# Nanobody mutants against a bacterial YjdM C-terminal domain-containing protein

Target, YjdM C-terminal domain-containing protein: MSVLMIYKERACAPHMRQERNDVTDEIIVKDSNGARLADGDDVTLIKDLKVKGTSETLKRGTLVRNIRLTDAPGEIECSTKQVKGLVLKTEFLKKA

Starting nanobody (both chains are numbered sequentially): QVQLQESGGGLVQAGGSLRLSCAASGRTSDIIAMGWFRQAPGKEREFVAAIYWQIGYTKYVDSVKGRFTISRDNSKNTVYLEMNSLKPEDTAVYYCGARVELSPGRYSEGAYDYWGQGTQVTVSS

All structures and binding outcomes here are computational predictions, and none has been measured.

## 1. Lys59 to Arg, Leu102 to Ser, Ser103 to Tyr

In the nanobody, CDR2 Lys59 forms salt bridges with target Asp71 and Glu75. In CDR3, Leu102 rests against target Arg68 and Glu77 to Ser79, and the Ser103 backbone hydrogen-bonds to Arg68. The mutant is predicted to be strongly deleterious and has no reliable pose. Losing leucine's nonpolar surface may contribute, but the replacements cannot be separated.

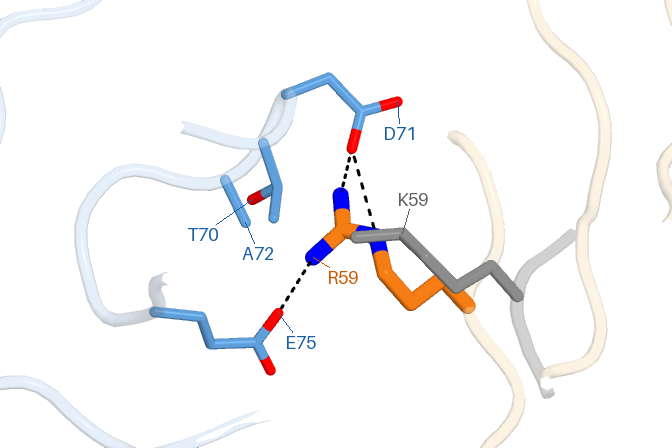
Lys59 to Arg near target Asp71 and Glu75, with the old side chain gray, the new one orange and target residues blue. Dashes in these pictures mark polar contacts in a single prediction; some don't hold up in repeat predictions, and the text doesn't count them.

## 2. Tyr52 to Arg, Gln54 to Asn, Pro104 to Gly

CDR2 Tyr52 hydrogen-bonds to target Glu77 and lies against Glu77, Gly85 and Val87. Gln54 hydrogen-bonds to the target's Lys84 backbone, while CDR3 Pro104 grazes target Asp39 and Arg68. By the model, this mutant is far less likely to bind. It cannot be placed reliably, perhaps because it loses an aromatic ring, shortens an amide and loosens a loop.

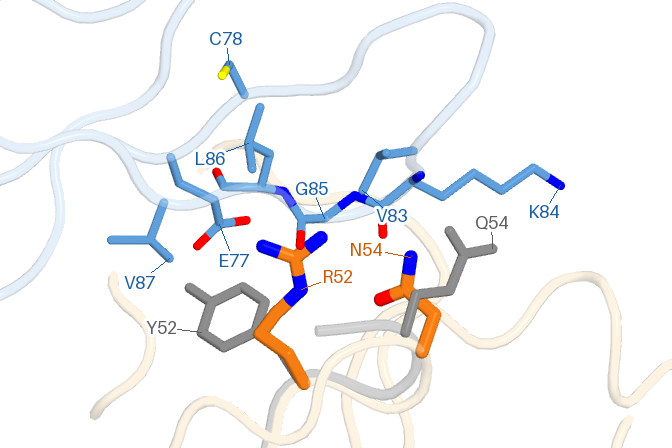
Tyr52 to Arg and Gln54 to Asn, overlaid on the earlier pose near target Glu77, Lys84 and Val87.

## 3. Arg99 to Gln, Arg106 to Leu, Tyr107 to Phe

In CDR3, Arg99 forms a salt bridge with target Glu77, Arg106 brushes target Leu69, and Tyr107 contacts target Thr70. The combination is computed to be highly unfavorable, leaving the pose uncertain. Removing positive charge opposite an acidic residue is a plausible cause.

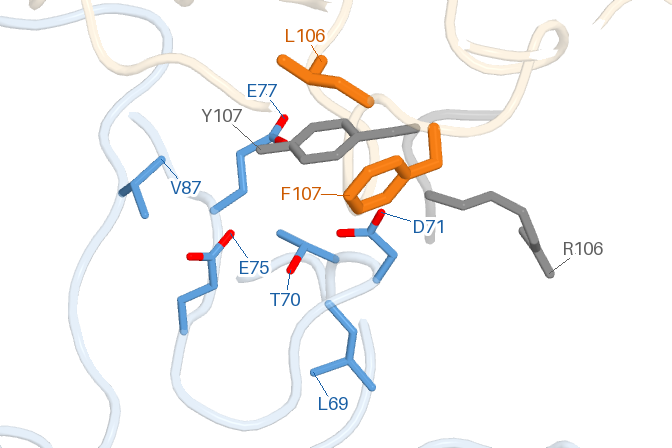
Tyr107 to Phe and Arg106 to Leu, overlaid on the earlier pose near target Leu69 and Thr70.

## 4. Tyr52 to Arg

Only Tyr52, which meets target Glu77, Gly85 and Val87, changes here. The mutant scores far below the current lead, with no dependable pose. Arginine could in principle pair with Glu77, but the site appears to need a flat ring tipped with a hydroxyl. This replacement alone could explain mutant 2.

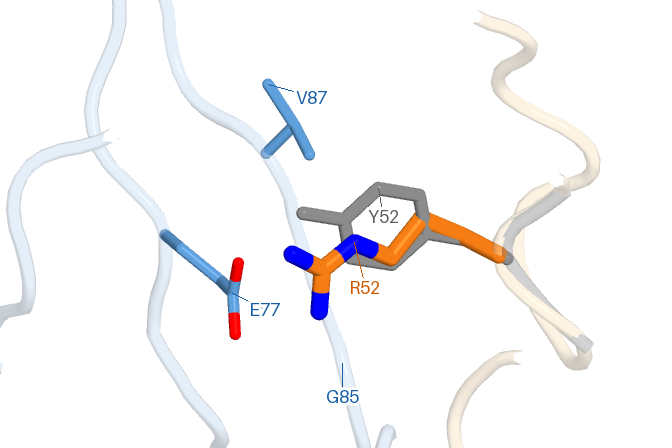
Tyr52 to Arg, overlaid on the earlier pose beside target Glu77, Gly85 and Val87.

## 5. Tyr52 to Arg, Tyr57 to Phe

The same replacement is paired with one at CDR2 Tyr57, which hydrogen-bonds to target Glu75 and covers Glu75 and Val87. The pair is predicted to be severely deleterious. No clear pose emerges, and since Arg52 does this by itself, the effect of Phe57 is unknown.

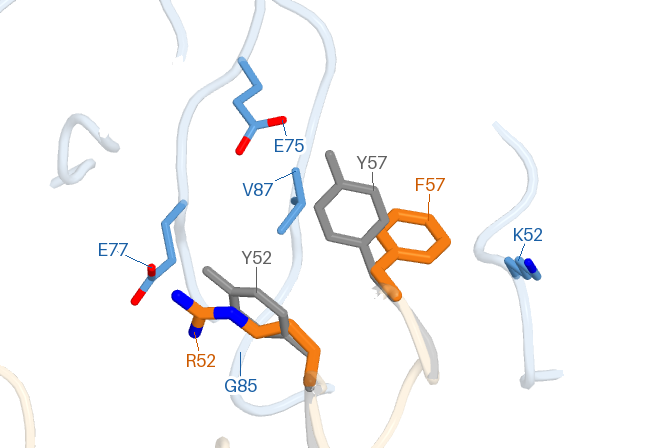
Tyr52 to Arg and Tyr57 to Phe, overlaid on the earlier pose near target Glu75, Glu77 and Val87.

## 6. Ile55 to Phe

CDR2 Ile55 sits against target Leu86 and Val87. Its replacement is computed to be unfavorable, and the pose becomes unreliable. Phenylalanine is also hydrophobic, so its bulk or shape may be the obstacle.

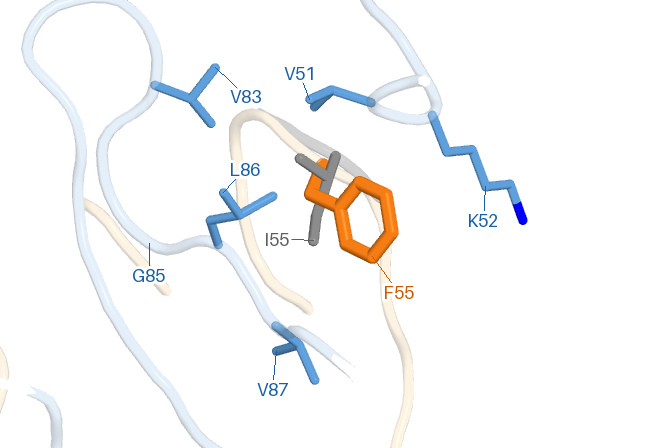
Ile55 to Phe, overlaid on the earlier pose near target Val51, Leu86 and Val87.

## 7. Leu102 to Phe

Leu102 lies across target Arg68 and the strand residues Glu77, Cys78 and Ser79. This mutant scores below the current lead and lacks a trustworthy pose. A rigid ring probably fits this surface less well than a branched aliphatic chain.

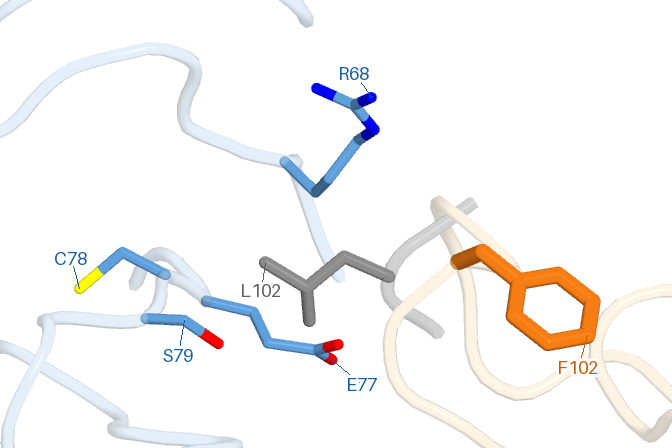
Leu102 to Phe, overlaid on the earlier pose near target Arg68, Glu77, Cys78 and Ser79.

## 8. Gln54 to Ile, Tyr107 to Gly

Gln54 hydrogen-bonds to the backbone of target Lys84, and Tyr107 leans on target Thr70. The replacements are predicted to be beneficial, and the mutant becomes the current lead. Ile54 now rests against Lys84, whose long aliphatic stem may suit a nonpolar neighbor, while Gly107 only skims target Asp71. The nanobody's Asp30 gains a backbone hydrogen bond to Lys84, and Tyr52 loses contact with target Gly85. Neither replacement can be credited alone.

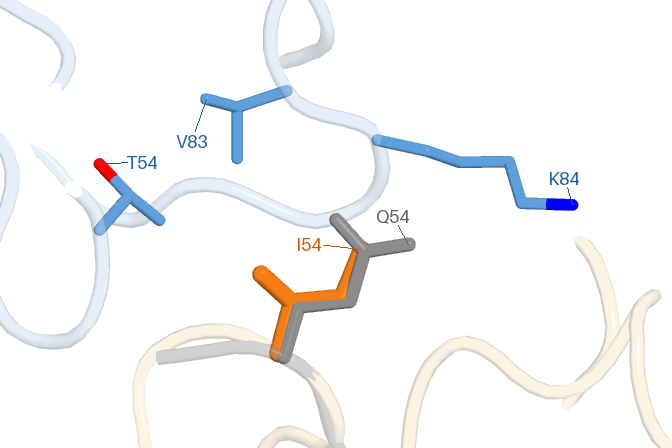
Gln54 to Ile near target Val83 and Lys84, with the old nanobody overlaid on the new pose.

## 9. Tyr52 to Phe

In the current lead, Tyr52 contacts target Glu77 and Val87 and hydrogen-bonds to Glu77. The model finds the mutant less likely to bind. In a shifted pose, Phe52 touches target Glu77, Gly85 and Val87 but cannot form the hydrogen bond, suggesting that the hydroxyl matters as well as the ring.

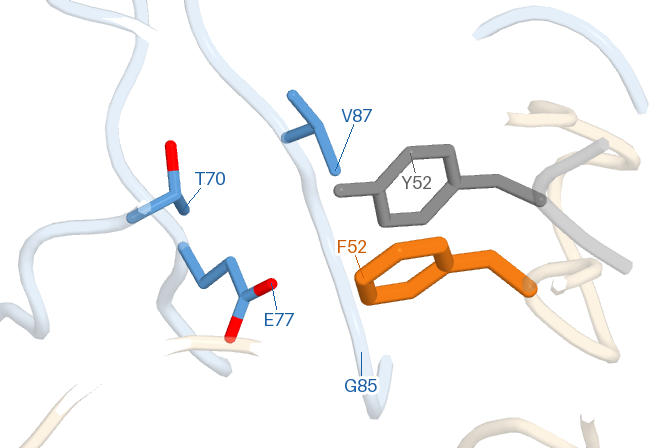
Tyr52 to Phe beside target Glu77, Gly85 and Val87.

## 10. Ile55 to Val, Arg99 to Lys, Gly105 to Arg

Ile55 contacts target Leu86 and Val87, Arg99 pairs with target Glu77, and CDR3 Gly105 grazes target Asp39. The mutant scores far below the current lead, and its placement is uncertain. Two replacements are conservative, whereas arginine at 105 could crowd the loop, but the cause is unresolved.

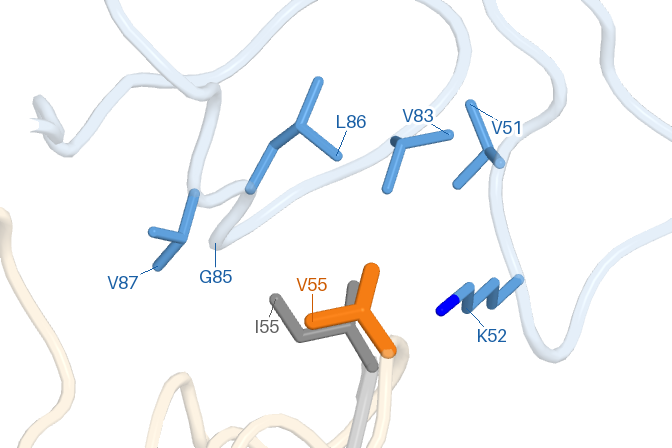
Ile55 to Val near target Val51, Leu86 and Val87.

## 11. Tyr57 to Pro

Tyr57 hydrogen-bonds to target Glu75 and lies over Glu75 and Val87. Proline here is predicted to be deleterious. It keeps only the Val87 contact, and the pose shifts. Ile55 trades target Val87 for Val51 and Lys52, and Ser103 gains a backbone hydrogen bond to target Glu77, while Ile54 and Arg106 lose target Lys84 and Thr70, respectively. The gains apparently do not offset these losses and the missing Glu75 bond.

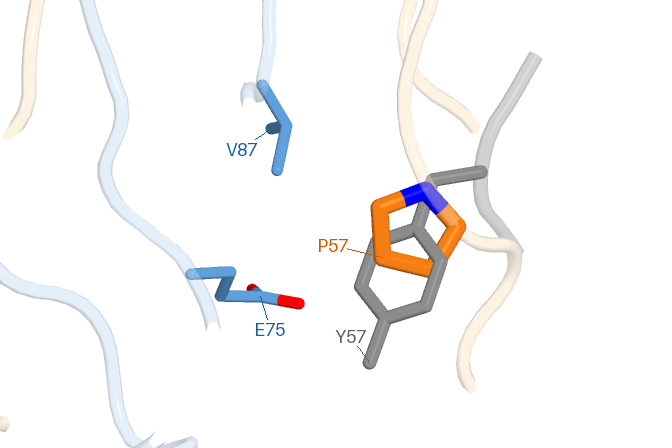
Tyr57 to Pro near target Glu75 and Val87, with the old nanobody overlaid on the new pose.

## 12. Pro104 to Tyr

Pro104 makes only glancing contact with target Asp39 and Arg68. The replacement is computed to be unfavorable, although Tyr104 meets Asp39 more fully. The contacts do not explain this; proline may help hold CDR3 in shape.

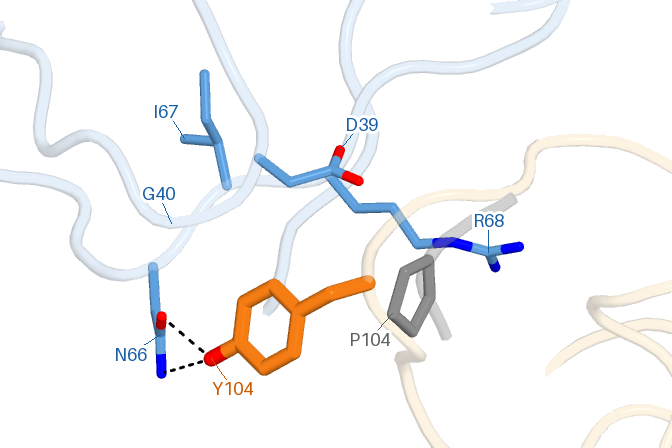
Pro104 to Tyr near target Asp39 and Arg68.

## 13. Ser103 to Tyr

Ser103 only brushes target Arg68 in the current lead. The replacement is predicted to be neutral and is not kept. Tyr103 touches Arg68 just as lightly, suggesting a peripheral position with room to spare.

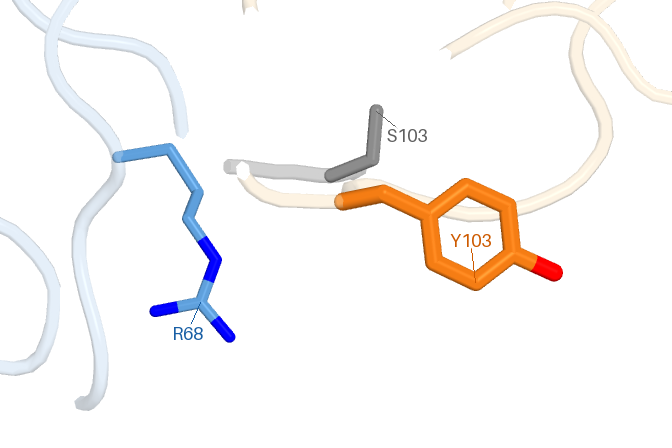
Ser103 to Tyr beside target Arg68.

## 14. Ile32 to Leu, Tyr52 to Lys, Pro104 to Asp

CDR1 Ile32 contacts target Lys84, Tyr52 engages target Glu77 and Val87, and Pro104 skims target Asp39 and Arg68. The mutant is far less likely to bind, by the model, and has no credible pose. Single replacements at both 52 and 104 scored lower, so either site may contribute.

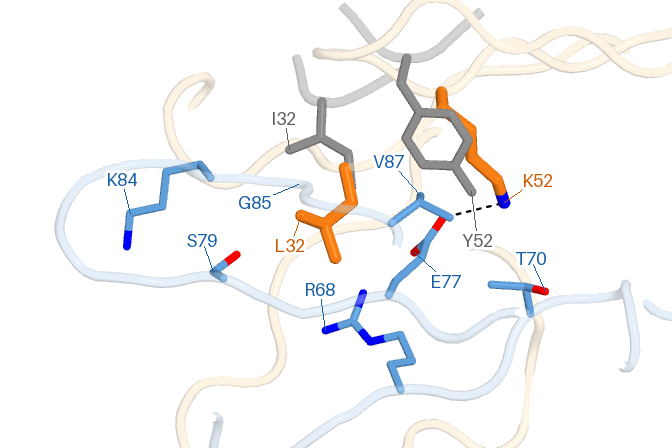
Tyr52 to Lys and Ile32 to Leu near target Glu77, Lys84 and Val87.

## 15. Tyr52 to Phe, Ser103 to Tyr

Tyr52 hydrogen-bonds to target Glu77, and Ser103 grazes target Arg68. Together the replacements are computed to be strongly unfavorable. The pose shifts, Phe52 loses the hydrogen bond, and Tyr103 stays marginal. The contacts do not show why the pair fares worse than Phe52 alone.

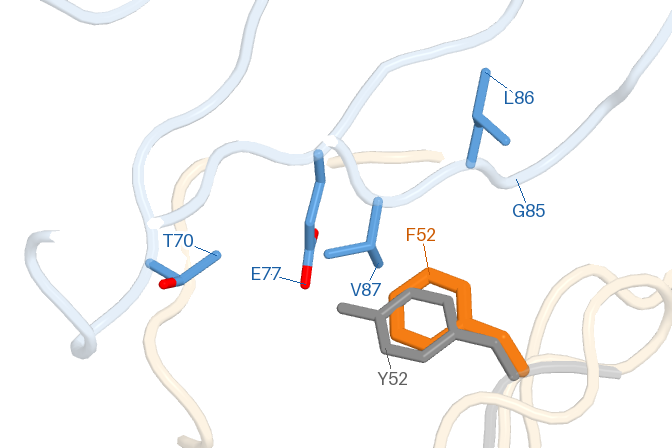
Tyr52 to Phe near target Glu77, Gly85 and Val87.

## 16. Ser103 to Asn, Ser108 to Asp, Glu109 to Phe

In CDR3, Ser103 and Ser108 brush target Arg68 and Met16, respectively, while Glu109 has no persistent partner. The mutant scores about level with the current lead, which is retained. In a shifted pose, Asn103 makes backbone hydrogen bonds to target Arg68 and Glu77, Phe109 meets target Asp71, and Asp108 has no stable contact. Asp30 gains a salt bridge to target Lys84, while Arg106 loses target Thr70. Added contacts evidently need not improve the prediction.

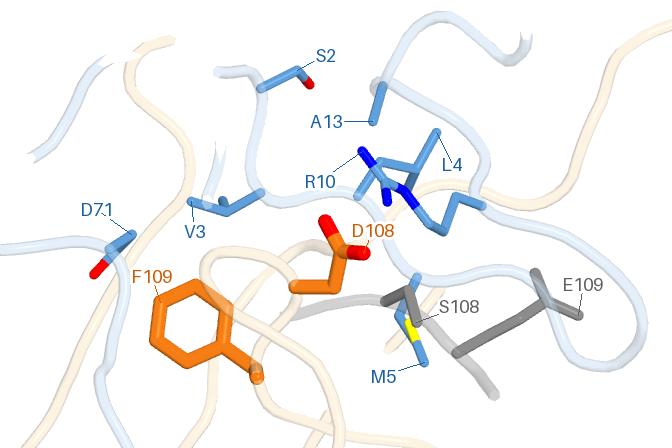
Glu109 to Phe and Ser108 to Asp with target Asp71 and N-terminal residues, the old nanobody overlaid on the new pose.

## 17. Ala111 to Lys

CDR3 Ala111 makes no lasting contact with the target. Lysine here is predicted to be strongly beneficial, and the mutant becomes the current lead. Lys111 forms a salt bridge with target Glu77 and hydrogen-bonds to the target's Leu69 backbone. As the pose adjusts, Leu102 gains a backbone hydrogen bond to target Arg68, and Pro104 settles against that residue. The long cationic side chain likely reaches partners that alanine cannot.

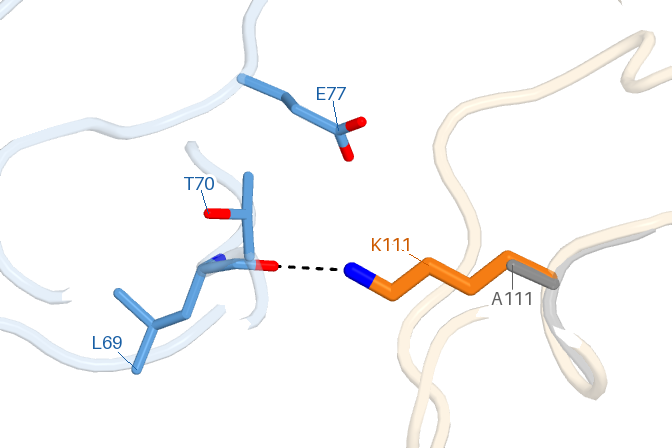
Ala111 to Lys near target Leu69, Thr70 and Glu77, with the old nanobody overlaid on the new pose.

## 18. Ile55 to Thr, Ser103 to Trp, Ser108 to Gly

Ile55 contacts target Leu86 and Val87, Ser103 skims target Arg68, and Ser108 now hydrogen-bonds to target Asp71. The mutant scores above the current lead and replaces it. All three new residues touch the target only lightly: Thr55 around Val51 to Gly53, Val83 and Leu86, Trp103 at Arg68, and Gly108 at Asp71. The pose shifts, bringing Ile54 against target Val83, and Tyr52 trades its packing against target Glu77 for Gly85 while keeping the hydrogen bond. The benefit may come from this reseating, but no replacement is isolated.

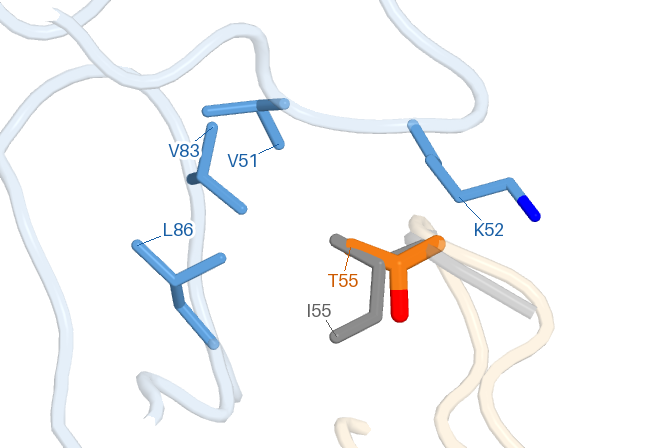
Ile55 to Thr near target Val51, Lys52, Val83 and Leu86, with the old nanobody overlaid on the new pose.

## 19. Ile54 to Leu, Arg106 to Lys, Gly107 to Leu

Ile54 rests against target Val83 and Lys84, while Arg106 and Gly107 graze target Asp71. The replacements are computed to be highly unfavorable, with no reliable pose. Altered branching at 54 or added bulk at 107 may be responsible.

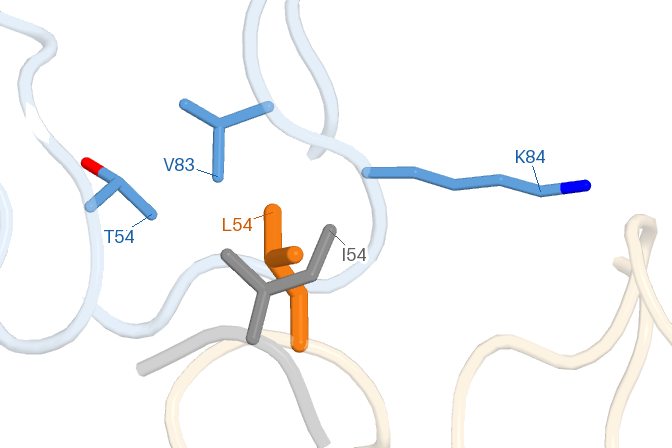
Ile54 to Leu near target Val83 and Lys84.

## Final design

Mutant 18 is the best design, with a confidently predicted interface, and scores far above the start. It carries Gln54 to Ile, Ile55 to Thr, Ser103 to Trp, Tyr107 to Gly, Ser108 to Gly and Ala111 to Lys.

Final sequence: QVQLQESGGGLVQAGGSLRLSCAASGRTSDIIAMGWFRQAPGKEREFVAAIYWITGYTKYVDSVKGRFTISRDNSKNTVYLEMNSLKPEDTAVYYCGARVELWPGRGGEGKYDYWGQGTQVTVSS

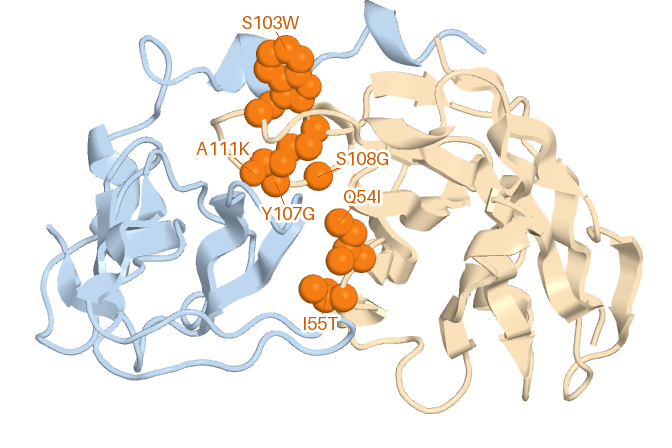
The final complex, with the target pale blue, the nanobody pale orange and side chains that differ from the start as orange spheres.

## What the predictions favor

The predictions favor cations and hydroxyls facing the target's acidic strand. Target Glu77 takes salt bridges from nanobody Arg99 and Lys111 and a hydrogen bond from Tyr52, while target Glu75 pairs with Lys59 and Tyr57. Lys111 is the clearest single gain.

Nonpolar contacts flank this center. Both tyrosines cover target Val87, Ile32 and Ile54 lie against target Lys84, and Leu102 rests on target Glu77 and Cys78. The Leu102 and Gly105 backbones hydrogen-bond to target Arg68 and Asp39, respectively, with Pro104 touching both.

Position 103 tolerates large side chains, and small residues at 55, 107 and 108 fit the best design, although they were introduced only in combinations. The predictions argue against replacing Tyr52, even with phenylalanine or a cation, against proline at 57, and against aromatic rings at 55, 102 or 104.